# Point mutations in a minibinder against a Chloroflexota N-acetyltransferase

The starting design is an 81-residue helical minibinder that sets three helices against its target, probable N-acetyltransferase 14 from Chloroflexota.

Target sequence: MDAPAYAIRPFRPADQSAARDLILAGLAERWGALDPSLNRDLDDIWRHYVAGGGAFLVVERAGEIVGTGGLSVEAPGVSRIERVSVARAHRRRGLARAISQALVAEARRRGDTAVVVETTASWRSAVALYRACGFTPEGERDGDLHMRLALD

Starting design: GLKLDEEEEKFRKELNKIRERYKKLLEQDKFDTKELVRIVKELRDLVKRMEKYGPKTEGGRKLLEDAEDALRRAERAYRDM

Structure prediction before any mutation:
Amino acid sequence: MDAPAYAIRPFRPADQSAARDLILAGLAERWGALDPSLNRDLDDIWRHYVAGGGAFLVVERAGEIVGTGGLSVEAPGVSRIERVSVARAHRRRGLARAISQALVAEARRRGDTAVVVETTASWRSAVALYRACGFTPEGERDGDLHMRLALD
Amino acid sequence: GLKLDEEEEKFRKELNKIRERYKKLLEQDKFDTKELVRIVKELRDLVKRMEKYGPKTEGGRKLLEDAEDALRRAERAYRDM
């Protein structure tokens, strides 16, 4: 039965265009026109995330990248979740939660003591997602909600 | 609560205006990308000017930290959506 149609795996350089396009398409759905000056991390995902001491995961289905999630270094022993995205046709299937849980597992394997994430406080689905992953709010500034998960 | 000198008080007022614009941006259903770019550029300029001035008080040091945090959040707003 449960051989998944979806596989979460580490980013490879060959994924660059597909991963970037997926993330930008999701942003364009909500925000309209895109400005390249705000998405510089996506110019070279390997360099920014993997070579930068973090991690980047993709969700693959039948050879297609349908989800992403990044982990960056916030501070010694603390990682930050970034760039969690799921292709429109594949949403509401628990993929964002699965990606987030995989990123937490990676942070734990690296010996981190905490993971953080920031999301828009009024975006109830994103807040609910991170609460379901065990994150708790630590503060809200100008509409940004900072959430934290202690690892132990 | 912490005291600021006259120049640091000017920075605080600038920062507060930019933060209010950012908060309003996040409250919109349709994201104004051009406004976000303007906010990021203004925050980058403000942080540079604050660094060049150099904090003279504990309040000024805290204010610089707040400005750097606001910049970091604005630069990441696109990523967390």

Helix 1 rests on the target's Asp142, Gly143 and Asp144, while helix 2 and the preceding loop meet the target's Trp31, Asp35 and Leu38. Helix 3 reaches both patches and a charged surface that includes the target's Asp41, Glu82 and Glu118. All structures and effects on binding are a prediction model's estimates, presumably reasonable but not measured.

## Glutamate 6 to lysine

Glu6, in helix 1, has no stable contact with the target. Reversing its charge leaves predicted binding about the same, so the starting sequence remains the working design. Lys6 makes no stable contact either, which probably explains the tolerance.

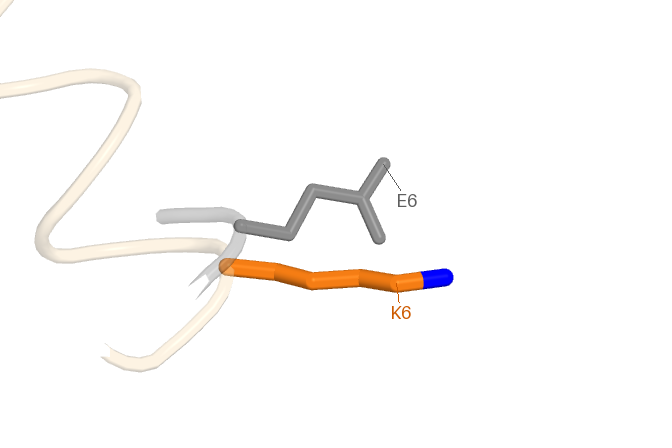
Glutamate 6 to lysine, with the old side chain gray and the new one orange; target residues, blue in close-ups, are too distant to appear here. Each close-up shows one of several predicted models, with close polar atoms joined by dashes; only those that persist from model to model count as bonds in the text.

## Tyrosine 78 to serine

Tyr78, in helix 3, lies against the target's Leu27, Trp31, Leu34, Leu38 and Asn39 and hydrogen-bonds to the Ala33 backbone. Predicted affinity increases with serine, and this mutant becomes the working design. Ser78 hydrogen-bonds to the target's Asn39 and Leu38 backbone, and the binder backbone at positions 78 and 79 now bonds to target Arg83. A small polar residue may let the helix end settle closer.

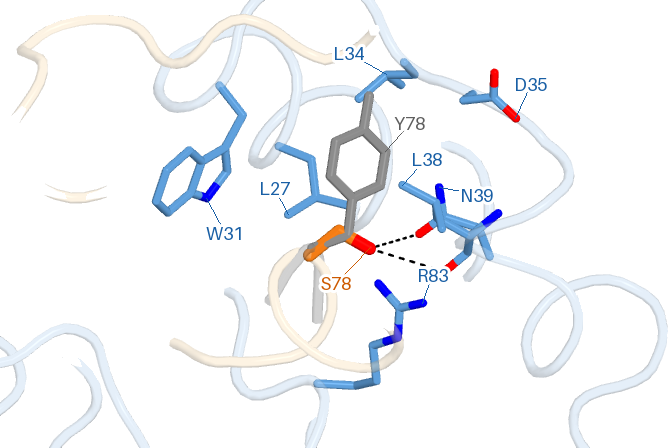
Tyrosine 78 to serine, among target residues including Leu27, Trp31, Leu38, Asn39 and Arg83.

## Tyrosine 22 to asparagine

Tyr22, in helix 1, covers the target's Asp142 and Asp144 and hydrogen-bonds to the latter. The mutant scores far below the working design. It cannot be placed reliably on the target, so its contacts are unknown, but asparagine may be too short to replace the ring and its hydroxyl.

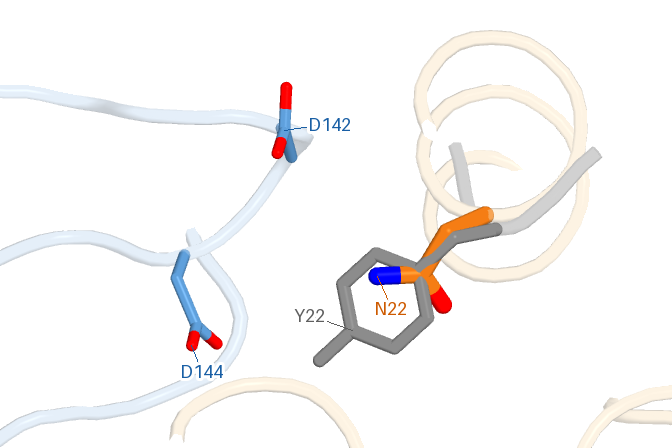
Tyrosine 22 to asparagine, with target Asp142 and Asp144.

## Phenylalanine 31 to glutamine

Phe31, in the loop after helix 1, leans on the target's Trp31. Predicted affinity is essentially unchanged, and phenylalanine stays. Gln31 still touches that tryptophan and adds hydrogen bonds to target Arg30, gains perhaps offset by lost bonds at binder positions 78 and 79.

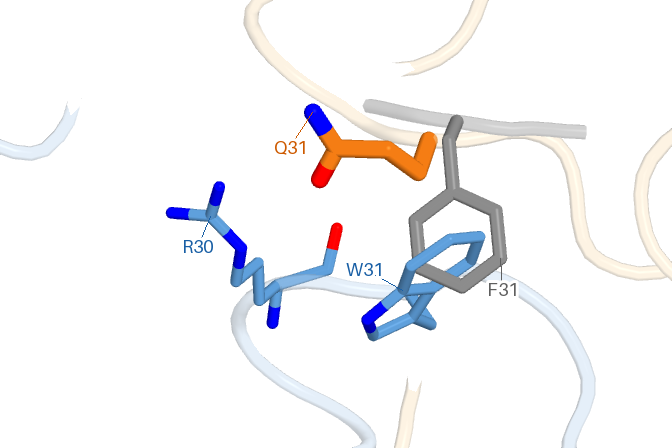
Phenylalanine 31 to glutamine, with target Arg30 and Trp31.

## Arginine 79 to glutamate

Arg79, at the end of helix 3, forms salt bridges with the target's Asp41 and Glu82 and a backbone hydrogen bond with its Arg83. With glutamate, predicted binding is far weaker. The binder shifts, Glu79 meets target Gly26 and Ser85 instead, and binder Tyr22 loses its contacts. Repulsion from the two former acidic partners is a likely cause.

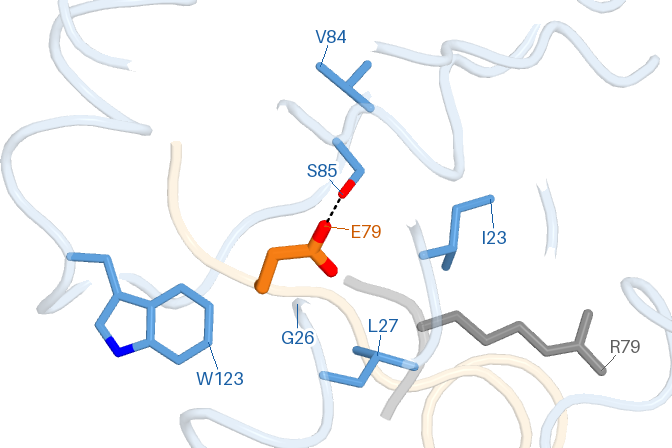
Arginine 79 to glutamate, with the old binder overlaid on the new pose near target Gly26, Val84 and Ser85.

## Serine 78 to leucine

Ser78 hydrogen-bonds with the target's Leu38, Asn39 and Arg83. Predicted affinity decreases sharply with leucine, and no dependable arrangement of the complex emerges. The branched side chain lacks a hydroxyl and may crowd the site.

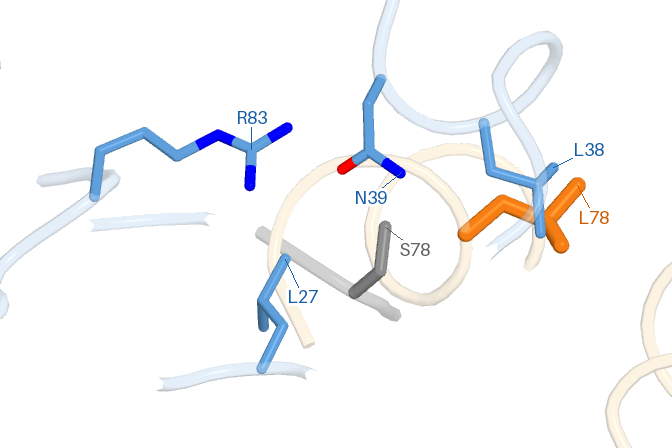
Serine 78 to leucine, overlaid on the earlier pose beside target Leu27, Leu38, Asn39 and Arg83.

## Aspartate 80 to glutamine

Asp80, in the binder's tail, forms a salt bridge with target Arg80 and touches target Glu118 and Thr119, with its charge near both Glu118 and Asp144. The mutant scores above the working design and replaces it. Gln80 gives up the salt bridge but keeps the packing and hydrogen-bonds to target Thr120 and Asp144. The neutral amide probably relieves repulsion while supplying a hydrogen-bond donor.

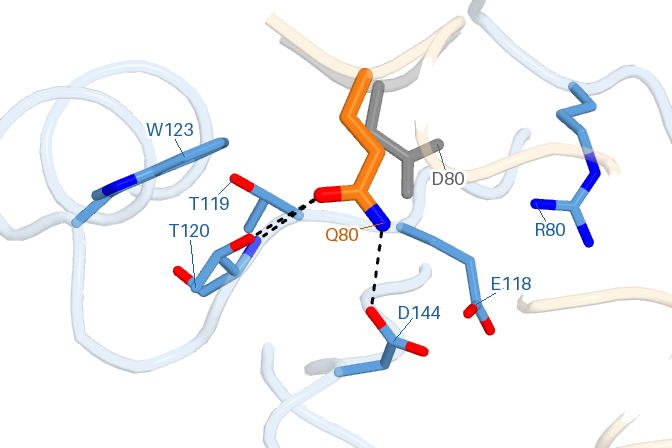
Aspartate 80 to glutamine, with target Arg80, Glu118, Thr119, Thr120 and Asp144.

## Tyrosine 22 to lysine

Tyr22 still contacts the target's Asp142 and Asp144. Predicted binding is weaker with lysine. Lys22 forms a salt bridge with Asp144 but loses the packing on both aspartates. Together with the asparagine result, this suggests that the ring supplies something polarity or charge alone cannot.

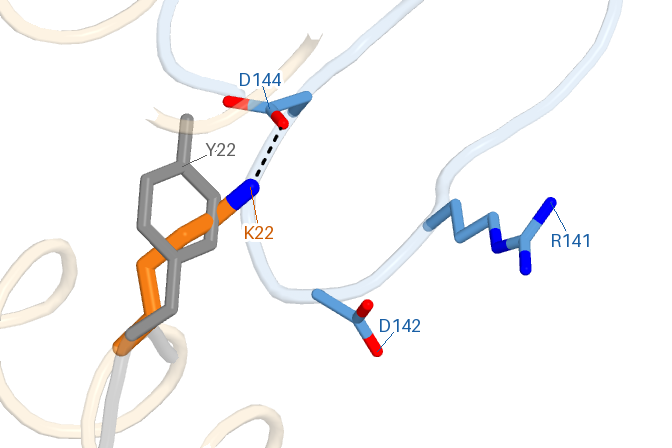
Tyrosine 22 to lysine, with target Arg141, Asp142 and Asp144.

## Lysine 30 to glutamate

Lys30, in the loop after helix 1, only grazes the target's Ala28, Glu29, Arg30 and Gly32. The charge reversal brings a large decrease in predicted affinity. Glu30 finds no lasting partner, and binder Phe31 and Thr33 lose hydrogen bonds to the target backbone. Repulsion from target Glu29 may unsettle the loop, although such light contacts hardly explain the size of the effect.

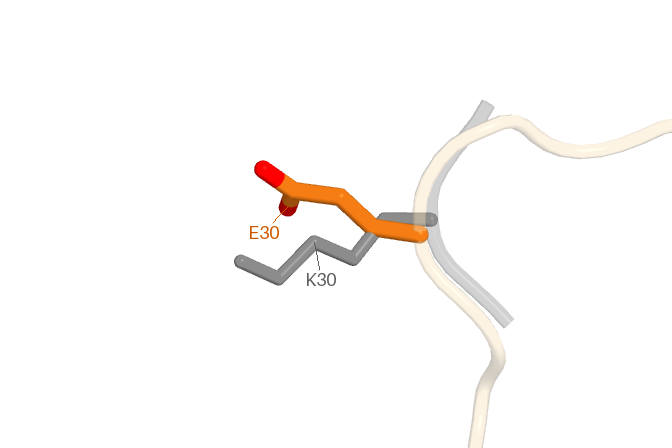
Lysine 30 to glutamate, with the old binder overlaid on the new pose and no target residue near enough to draw.

## Glutamate 75 to leucine

Glu75, in helix 3, makes only marginal contact with the target's Leu38. The leucine mutant scores far below the working design. Leu75 is just as peripheral, while binder Phe31, Thr33 and Ala77 lose contacts and others gain them. Nothing at position 75 itself accounts for the drop.

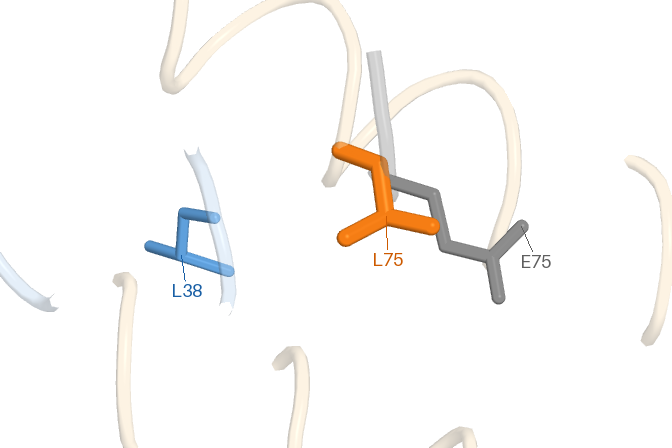
Glutamate 75 to leucine, with target Leu38.

## Leucine 26 to lysine

Leu26, in helix 1, sits against the target's Gly143. Predicted binding is stronger with lysine, and the mutation joins the working design. Lys26 keeps that contact and adds a hydrogen bond to target Thr120 and a salt bridge with target Asp144. Its long hydrocarbon stem appears to preserve the packing while delivering a positive charge to an acidic patch.

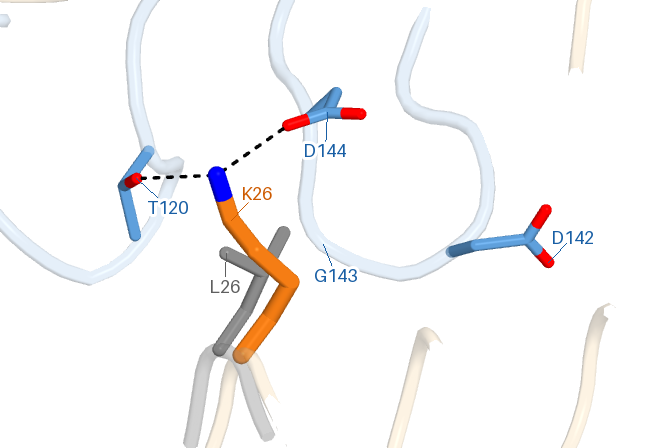
Leucine 26 to lysine, with target Thr120, Asp142, Gly143 and Asp144.

## Leucine 36 to tyrosine

Leu36, in helix 2, nestles against the target's Trp31 and Leu38. Predicted affinity decreases with tyrosine. Tyr36 touches the same pair, but binder Leu25 leaves the tryptophan and binder Phe31 loses its backbone bonds to target Arg30 and Gly32. The larger ring may displace the neighboring loop.

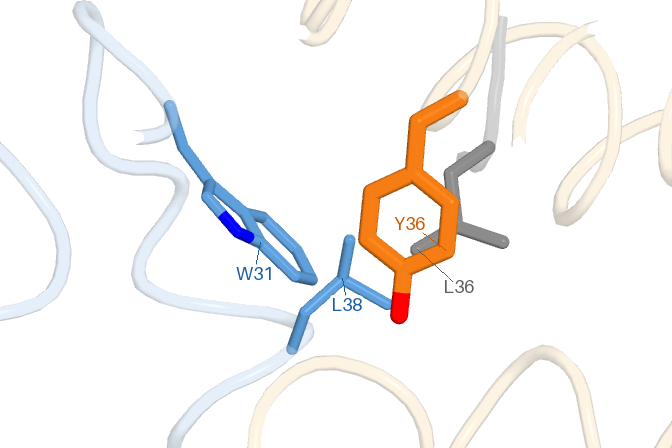
Leucine 36 to tyrosine, with target Trp31 and Leu38.

## Serine 78 to glycine

Besides making its hydrogen bonds, Ser78 now touches the target's Leu27. The glycine mutant scores below the working design. Gly78 loses those bonds and merely brushes target Leu27, Trp31 and Leu38. Given the tyrosine and leucine results, serine's advantage seems to combine small size with a well-placed hydroxyl.

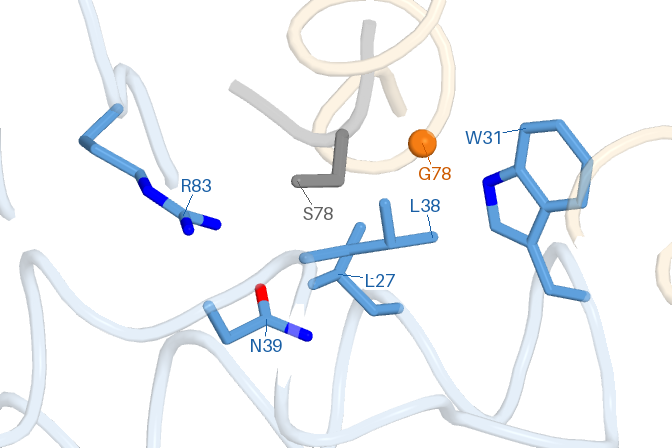
Serine 78 to glycine, with target Leu27, Trp31, Leu38, Asn39 and Arg83.

## Phenylalanine 31 to asparagine

The binder's Phe31 now contacts the target's Trp31 and Trp123, and its backbone pairs with target Arg30 and Gly32. Asparagine gives weaker predicted binding. Asn31 retains only the Trp31 contact. Glutamine was tolerated in an earlier working design, so side-chain reach may matter more than aromaticity.

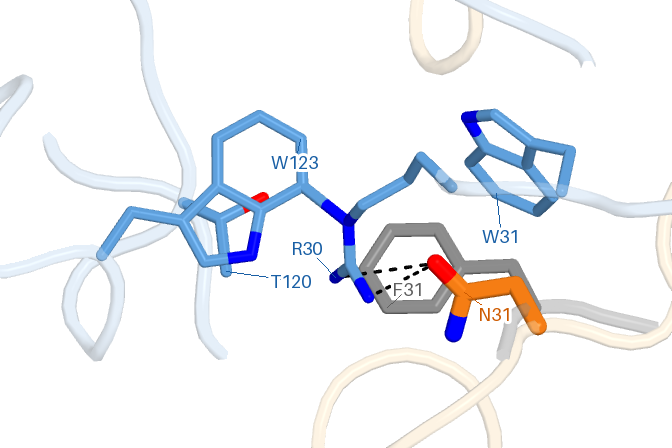
Phenylalanine 31 to asparagine, with target Arg30, Trp31, Thr120 and Trp123.

## Alanine 77 to glutamate

Ala77, in helix 3, rests on the target's Trp31. Predicted binding is much weaker for the mutant. Glu77 keeps that contact and pairs with target Arg30, but lies near target Asp144; the binder shifts, and its Phe31 loses its backbone bonds. Added bulk and charge repulsion probably outweigh the new salt bridge.

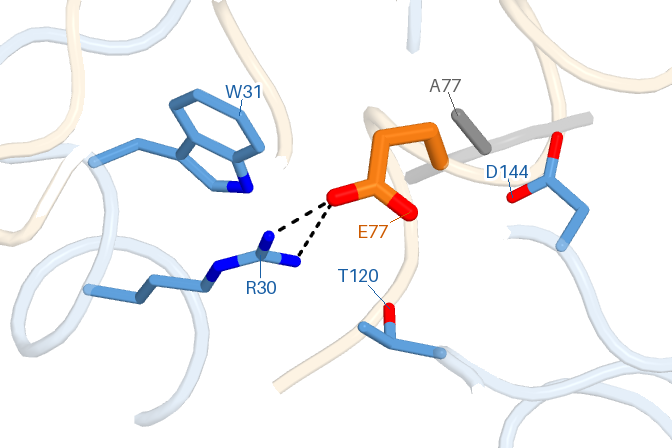
Alanine 77 to glutamate, with target Arg30, Trp31, Thr120 and Asp144.

## Arginine 79 to lysine

Arg79 still bridges the target's Asp41 and Glu82. The lysine mutant scores about level with the working design, which keeps arginine. Lys79 loses the salt bridges but lies against both acids and retains the backbone bond to target Arg83. Set against the glutamate result, this suggests that compatible charge matters more than exact pairing.

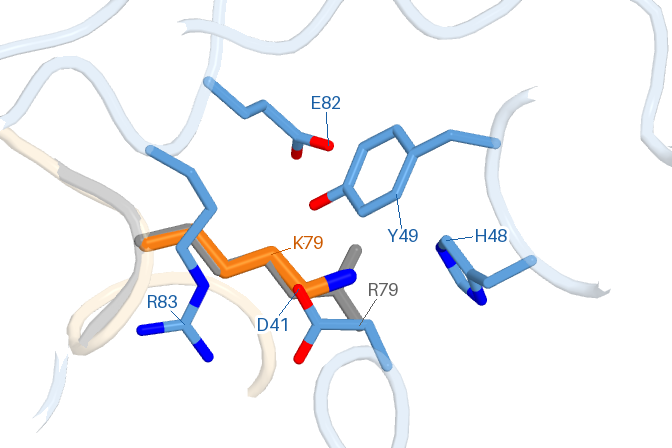
Arginine 79 to lysine, with target Asp41, His48, Tyr49, Glu82 and Arg83.

## The design and the target's preferences

The best design carries tyrosine 78 to serine, aspartate 80 to glutamine and leucine 26 to lysine. It scores far above the starting design, and its interface is predicted with confidence.

Final design: GLKLDEEEEKFRKELNKIRERYKKLKEQDKFDTKELVRIVKELRDLVKRMEKYGPKTEGGRKLLEDAEDALRRAERASRQM

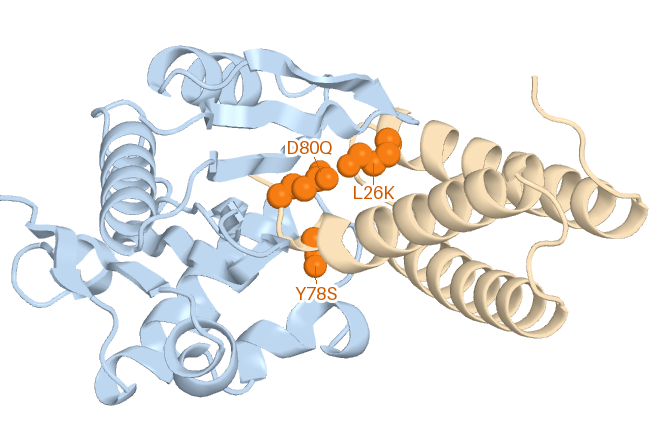
The whole final complex, with the target pale blue, the binder pale orange and the mutated side chains as orange spheres.

The predictions favor hydrogen-bond donors and positive charge facing the target's acidic patches. Around target Asp142 and Asp144, that means tyrosine at binder position 22, lysine at 26 and neutral glutamine at 80, alongside the untested salt bridges of binder Arg19 and Arg73. Opposite target Asp41 and Glu82, position 79 takes arginine or lysine.

Around target Trp31 and Leu38, they favor a close fit: phenylalanine or possibly glutamine at binder position 31, leucine at 36, alanine at 77 and serine at 78. They disfavor glutamate at 30, 77 or 79, loss of the ring at 22, asparagine at 31, extra bulk at 36, and either bulk or glycine at 78. They also favor keeping the binder's Lys30 and Glu75, since a residue with little target contact is not necessarily free to change.